The target is a YCII-related domain-containing protein from Kribbella, possibly a single domain of it.

Target sequence: MAKYLILLTAPDHYNRWNAADETTRDQYLADLAAFTTAVRAHGTLHAVLPLLPTEPPTDLHGAYLVDLPDHSTADNLTKLLPSPCEIRECQDVGIPITA

The binder is a nanobody set against a largely helical site.

Starting sequence: QVQLVESGGGLVQAGGSLRLSCAASGFTASSDVMWWYRQAPGKEREWVAAIDWSNGYTWYADSVKGRFTISRDNAKNTVYLQMNSLKPEDTAVYYCNVRDYEVLVAMARYWGQGTQVTVSA

Predicted complex (target, then binder):
Amino acid sequence: MAKYLILLTAPDHYNRWNAADETTRDQYLADLAAFTTAVRAHGTLHAVLPLLPTEPPTDLHGAYLVDLPDHSTADNLTKLLPSPCEIRECQDVGIPITA
Amino acid sequence: QVQLVESGGGLVQAGGSLRLSCAASGFTASSDVMWWYRQAPGKEREWVAAIDWSNGYTWYADSVKGRFTISRDNAKNTVYLQMNSLKPEDTAVYYCNVRDYEVLVAMARYWGQGTQVTVSA
Repeated sequence: MAKYLILLTAPDHYNRWNAADETTRDQYLADLAAFTTAVRAHGTLHAVLPLLPTEPPTDLHGAYLVDLPDHSTADNLTKLLPSPCEIRECQDVGIPITA
Repeated sequence: QVQLVESGGGLVQAGGSLRLSCAASGFTASSDVMWWYRQAPGKEREWVAAIDWSNGYTWYADSVKGRFTISRDNAKNTVYLQMNSLKPEDTAVYYCNVRDYEVLVAMARYWGQGTQVTVSA
């Protein structure tokens, strides 16, 4: 098991979300649920981190903190996400993430 | 454009099996994920299983894990859903879909017309 930070990066995400209709938003959320289900099947979902927009805007709009067996598993599972993402392995420094 | 045609649905008794097919055209297999969704009467669509077209990696919803198997035949551009140990709760219209890759961050998908699966008690 290793810990990964999965960064959701999409151009103009907040404007696209605000312009989307209910059916489109529901499908987006269903894709996120498929991803979190798959994470729980292969490891642990520690955090779901939807981010507020910034000024000036950036492409980063969310993150997940997960435990998964390896980077290859993370590569495969993140294909379920409805957003491009960057996968970063976390350094183990012995600091617990549970409250 | 992308076209998806589901087939193989029908009426089956509980404990029985069915194999669904989704024939696809108009998309590249190298980076696509193909999903099966289902929609029961009066409920929202829910995902069931998915397969990475390029490497064959599979994902399953908890409700079907161990009973359903998704597979592919790249030569026929077809994805299959083998459904075993069927329960009345599996009764739904089953759809396959893929994302619209022309809009990378879009939430749009191409859907088939669906195939009905009915599981009698």

Numbering runs sequentially along each chain, not by an antibody scheme. At the start, the binder's CDR2 loop meets the target around Asn76 to Leu80, while CDR3 and framework residues surround target Asp31. Every structure and binding outcome here comes from computation, not experiment. Each variant is built on, and compared with, the best design so far, called the incumbent.

## Variant 1: W59V

How does W59V in CDR2 alter the interaction? It is predicted to enhance it, and the mutation is kept.

Binder Trp59 lies against target Asn76, Leu77 and Leu80, whereas valine retains only Leu80. CDR3, meanwhile, gains contacts with target Pro11, Trp17 and Pro82, so removing bulk may let the binder settle more favorably.

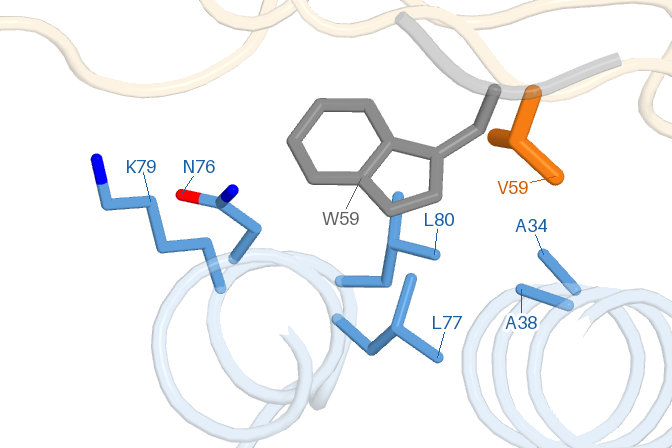
W59V, with the old side chain gray, the new one orange, and target residues including Asn76, Leu77 and Leu80 blue. In every panel, a dashed line is a polar contact in that particular model; the text counts only contacts that most of the models share.

## Variant 2: Y57A and M107G

Do Y57A in CDR2 and M107G in CDR3 give the target a stronger partner? No, a far weaker one is predicted.

In the incumbent, Tyr57 hydrogen-bonds to target His42 and rests against Asn76 and Leu77, while binder Met107 meets target His13, Trp17 and Tyr28. With both trimmed, the binder cannot be placed reliably. Lost packing is a plausible cause, though this pair cannot apportion the blame.

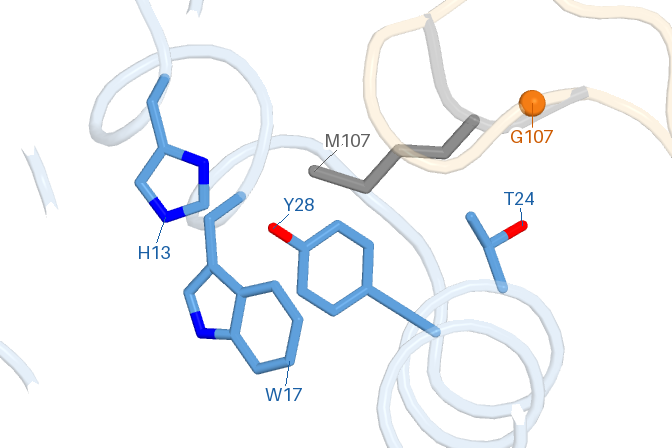
M107G beside target His13, Trp17, Thr24 and Tyr28.

## Variant 3: Y57S

With Y57S as the only difference, does binding stay the same? No, predicted binding falls sharply.

Again no dependable pose emerges. Serine keeps a hydroxyl but lacks the ring, suggesting that the binder needs tyrosine's reach and surface against target His42, Asn76 and Leu77.

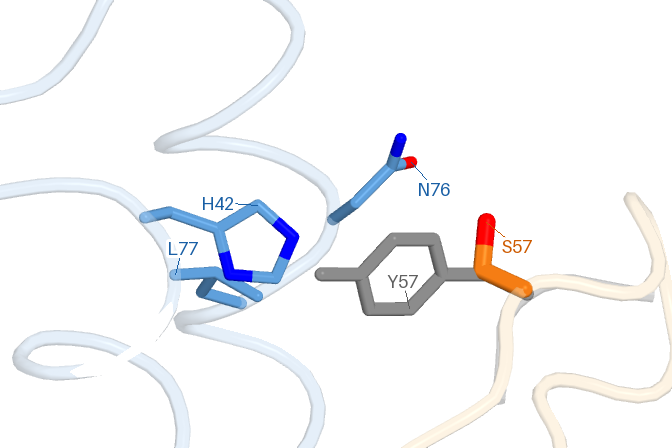
Y57S laid onto the earlier pose, beside target His42, Asn76 and Leu77.

## Variant 4: L104E and A106W

True or false: L104E and A106W in CDR3 favor binding? True, as modelled, and both carry forward.

Binder Ala106 only grazes target Arg16, while tryptophan spreads across Ala10, Arg16, Tyr28 and Pro82 to Pro84. Binder Glu104 gives up leucine's contact with target Pro82 and just brushes Arg16. The ring's broad packing may explain the gain, but neither mutation is tested alone.

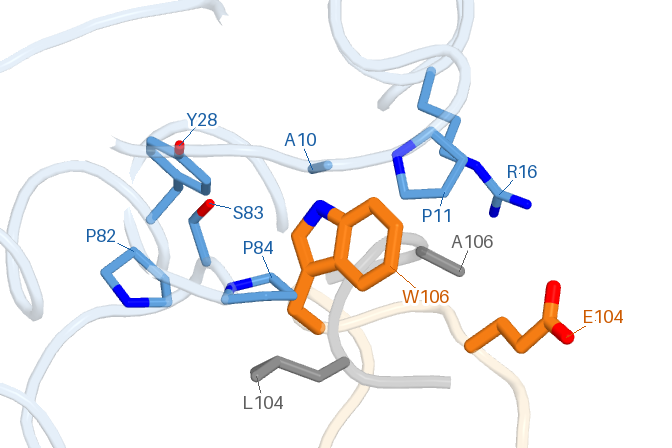
A106W and L104E, with the old binder laid onto the new pose, near target Arg16, Tyr28 and Pro82.

## Variant 5: Y101D

Is Y101D in CDR3 enhancing, neutral or detrimental? It enhances computed affinity and joins the incumbent.

Binder Tyr101 hardly reaches target Lys79, and aspartate holds no lasting contact, so the benefit looks indirect. Elsewhere, binder Asp32 gains a salt bridge to target Lys79, and binder Arg99 and Val103 pick up target Pro82 and Pro11, respectively.

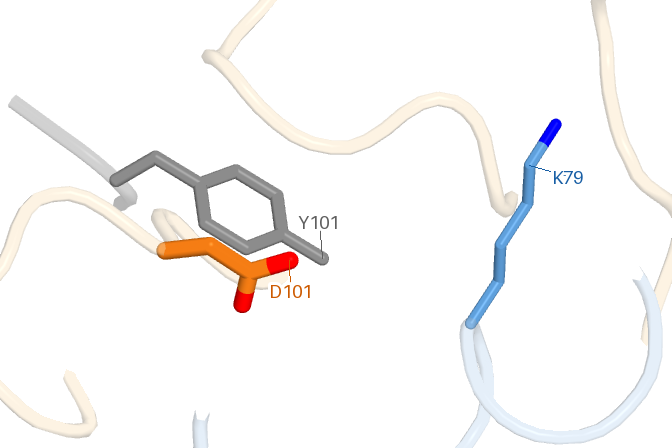
Y101D near target Lys79.

## Variant 6: D32E and Y57W

How does the binder fare with D32E in CDR1 and Y57W in CDR2? It is expected to underperform the incumbent.

Binder Glu32 preserves the salt bridge to target Lys79. Binder Trp57 trades target His42 for Leu80, and CDR3 loses contacts with target Pro11, Arg16 and Pro82. Either larger side chain could be disturbing the fit.

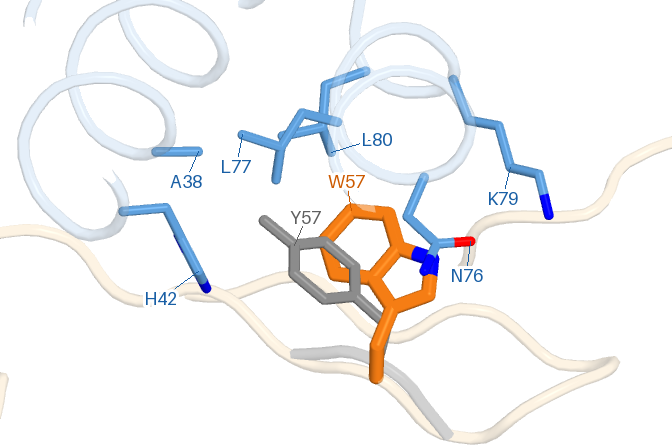
Y57W among target His42, Asn76, Leu77 and Leu80.

## Variant 7: W35N and W106E

What do W35N in CDR1 and W106E in CDR3 do to the interaction? They diminish it, by prediction.

Binder Trp35 covers target Asp31, Ala34 and Leu80, but asparagine merely skims Leu80. Binder Glu106 replaces a ring lying on target Arg16 and Tyr28, forming a salt bridge to Arg16 and hydrogen bonds to His13, Tyr28 and His61. However, the pose shifts, and binder Asp32 and Tyr57 lose contacts. The new polar bonds apparently cannot repay these losses.

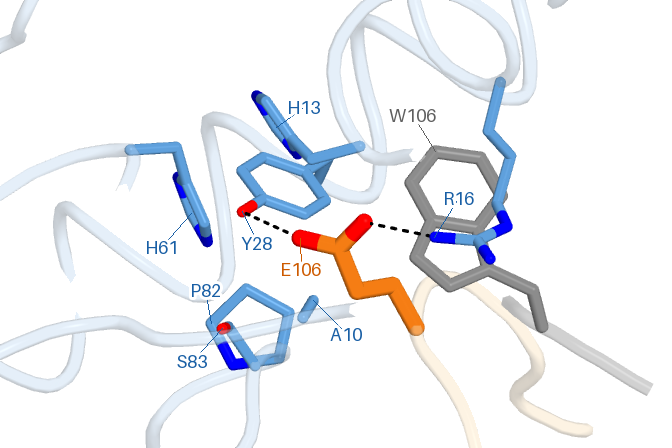
W106E with target His13, Arg16, Tyr28 and His61.

## Variant 8: V103S and W106F

Do V103S and W106F in CDR3 make a stronger partner? Yes, a stronger one is predicted, and it becomes the incumbent.

Binder Ser103 lets go of valine's contacts with target Pro11 and Arg16. Binder Phe106 keeps tryptophan's partners, target Arg16 and Tyr28, and adds Trp17, Ala20 and Thr24. The smaller ring may nestle better against these helices, although serine could also contribute.

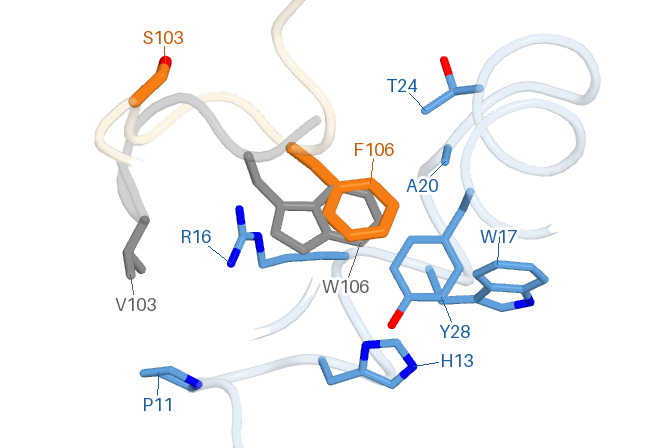
W106F and V103S near target Pro11, Arg16, Trp17 and Tyr28.

## Variant 9: Y57W and E104R

If only Y57W and E104R differ from the incumbent, is binding unchanged? No, modelled binding drops greatly.

Binder position 57 exchanges target His42 and Leu77 for Asn76 and Leu80. Binder position 104, its charge reversed, moves from brushing target Arg16 to glancing contacts around Lys79 and Pro82. Binder Trp47, Val59 and Arg99 each lose some packing, which gains elsewhere seemingly fail to offset.

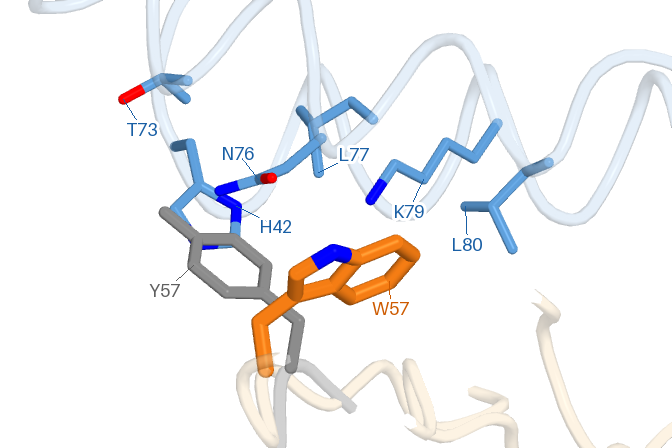
Y57W beside target His42, Asn76, Leu77 and Leu80.

## Variant 10: F106D

True or false: F106D favors binding? False; it is predicted to disfavor binding strongly.

Binder Phe106 contacts target Arg16, Trp17, Ala20, Thr24 and Tyr28. Aspartate holds none of them, even the oppositely charged arginine. This patch appears to reward nonpolar surface, and a short charged group is costly to bury.

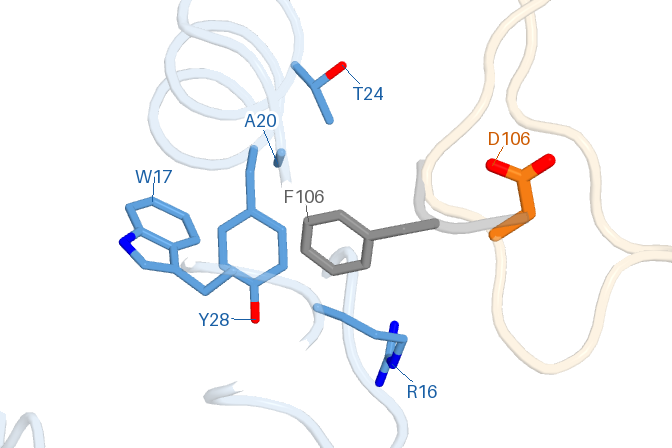
F106D with target Arg16, Trp17, Ala20, Thr24 and Tyr28.

## Variant 11: Y57F and F106M

Are Y57F and F106M together enhancing, neutral or detrimental? Roughly neutral for computed affinity, so the incumbent stays.

Binder Phe57 retains target His42 and Leu77, hinting that tyrosine's hydroxyl is dispensable. Binder Met106 covers the same target patch as phenylalanine except Ala20, consistent with one sizeable hydrophobic group standing in for another.

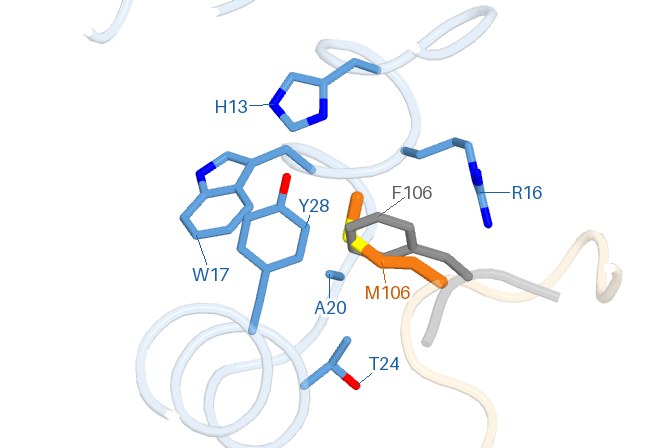
F106M against target Arg16, Trp17, Thr24 and Tyr28.

## Variant 12: Y57W and R109W

How does a binder with Y57W and the CDR3 mutation R109W compare? It is predicted to fall short of the incumbent.

Binder Trp109 lies along target Thr24, Gln27, Tyr28 and Asp31, but offers Asp31 a hydrogen bond in place of arginine's salt bridge. Binder Trp57 again misses target His42, and binder Asp32 loses its bridge to target Lys79. Lost charge pairing may outweigh the added packing, though either mutation could be responsible.

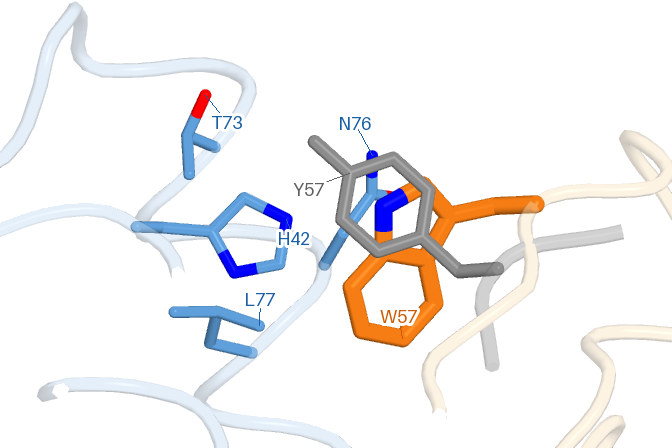
Y57W near target His42, Thr73, Asn76 and Leu77.

## Variant 13: R99N

How does R99N in CDR3 change the interaction? The modelled interaction is greatly diminished.

Binder Arg99 forms a salt bridge with target Asp31, hydrogen-bonds to the backbone of Lys79, Leu80 and Leu81, and leans on Pro82. Asparagine sustains none of this, and binder Asp32 also loses its salt bridge. Arginine's length and charge probably let it tie both sides of the site together.

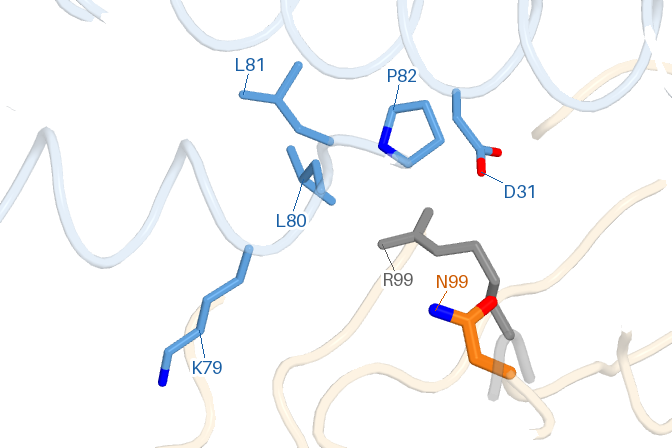
R99N with target Asp31 and Lys79 to Pro82.

## Variant 14: N55K and R99L

Does the target get a stronger partner from N55K in CDR2 and R99L? No, a much weaker one is expected.

Binder Asn55 hydrogen-bonds to target Asn76 in the incumbent, but the variant has no trustworthy pose. Leucine cannot supply the polar bonds of binder Arg99, which is a likely cause; lysine's share is unknown.

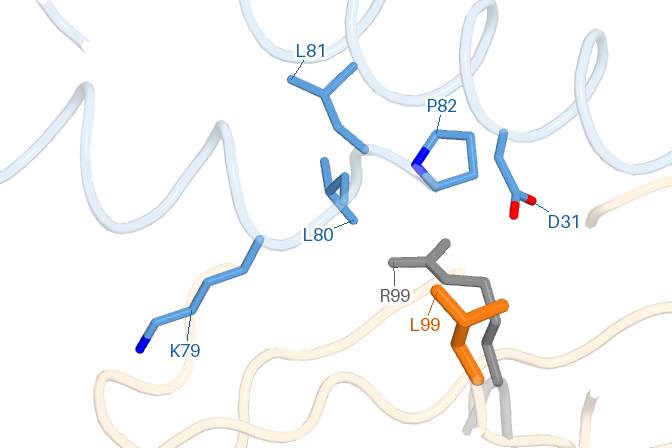
R99L beside target Asp31 and Lys79 to Pro82.

## Variant 15: S54Y

With only S54Y in CDR2, does binding remain the same? Yes, predicted binding is about equal, and the mutation is not kept.

Binder Ser54 scarcely meets target Lys79, and tyrosine finds no stable partner, so this position seems peripheral.

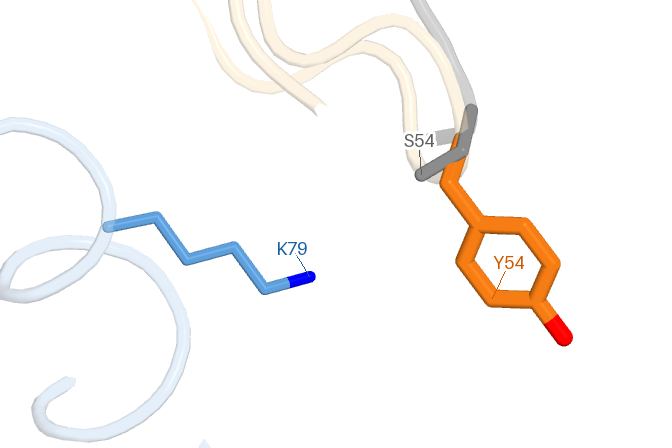
S54Y near target Lys79.

## Variant 16: V33I

True or false: V33I in CDR1 favors binding? False; computed binding is essentially unaffected, and valine stays.

Both side chains sit against target Lys79 and Leu80, so the extra carbon appears to add little.

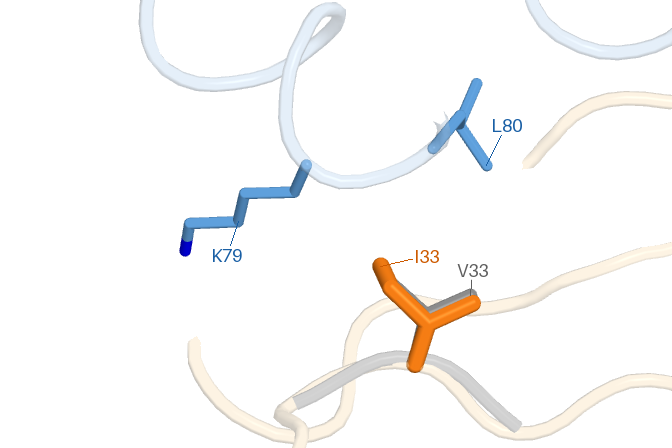
V33I against target Lys79 and Leu80.

## The final design

The best design is variant 8, carrying W59V, Y101D, V103S, L104E and A106F relative to the start. It is predicted to bind far better than the starting nanobody, and its interface is modelled with confidence.

Final sequence: QVQLVESGGGLVQAGGSLRLSCAASGFTASSDVMWWYRQAPGKEREWVAAIDWSNGYTVYADSVKGRFTISRDNAKNTVYLQMNSLKPEDTAVYYCNVRDDESEVFMARYWGQGTQVTVSA

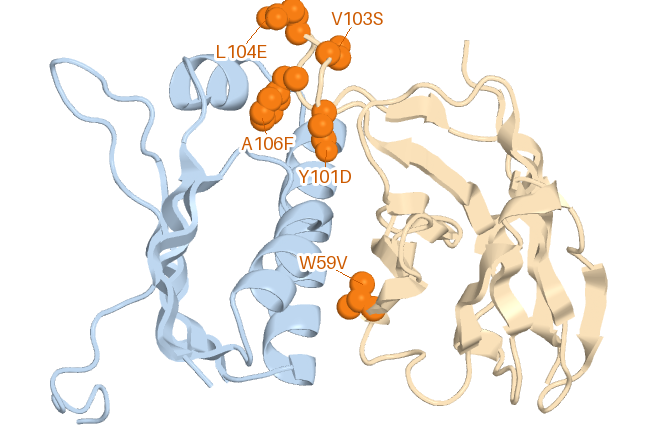
The final complex, with the target pale blue, the binder pale orange and side chains that differ from the start as orange spheres.

## What this target wants

The predictions favor arginine at binder position 99, linking target Asp31 to the backbone around Leu80. Around it, binder Arg109 pairs with target Asp31, binder Asp32 and Asp52 pair with target Lys79, and binder Trp35 and Trp47 supply packing.

They also favor well-sized hydrophobic groups on the binder: tyrosine or perhaps phenylalanine at 57, valine over tryptophan at 59, and phenylalanine or perhaps methionine at 106, facing target Trp17 and Tyr28. Binder Asp101 helps, apparently indirectly.

On the binder, the predictions argue against replacing Arg99, shrinking 57 to a small residue, or putting aspartate at 106. Tryptophan at 57 and glutamate at 106 are also suspect, although each appears only alongside another mutation.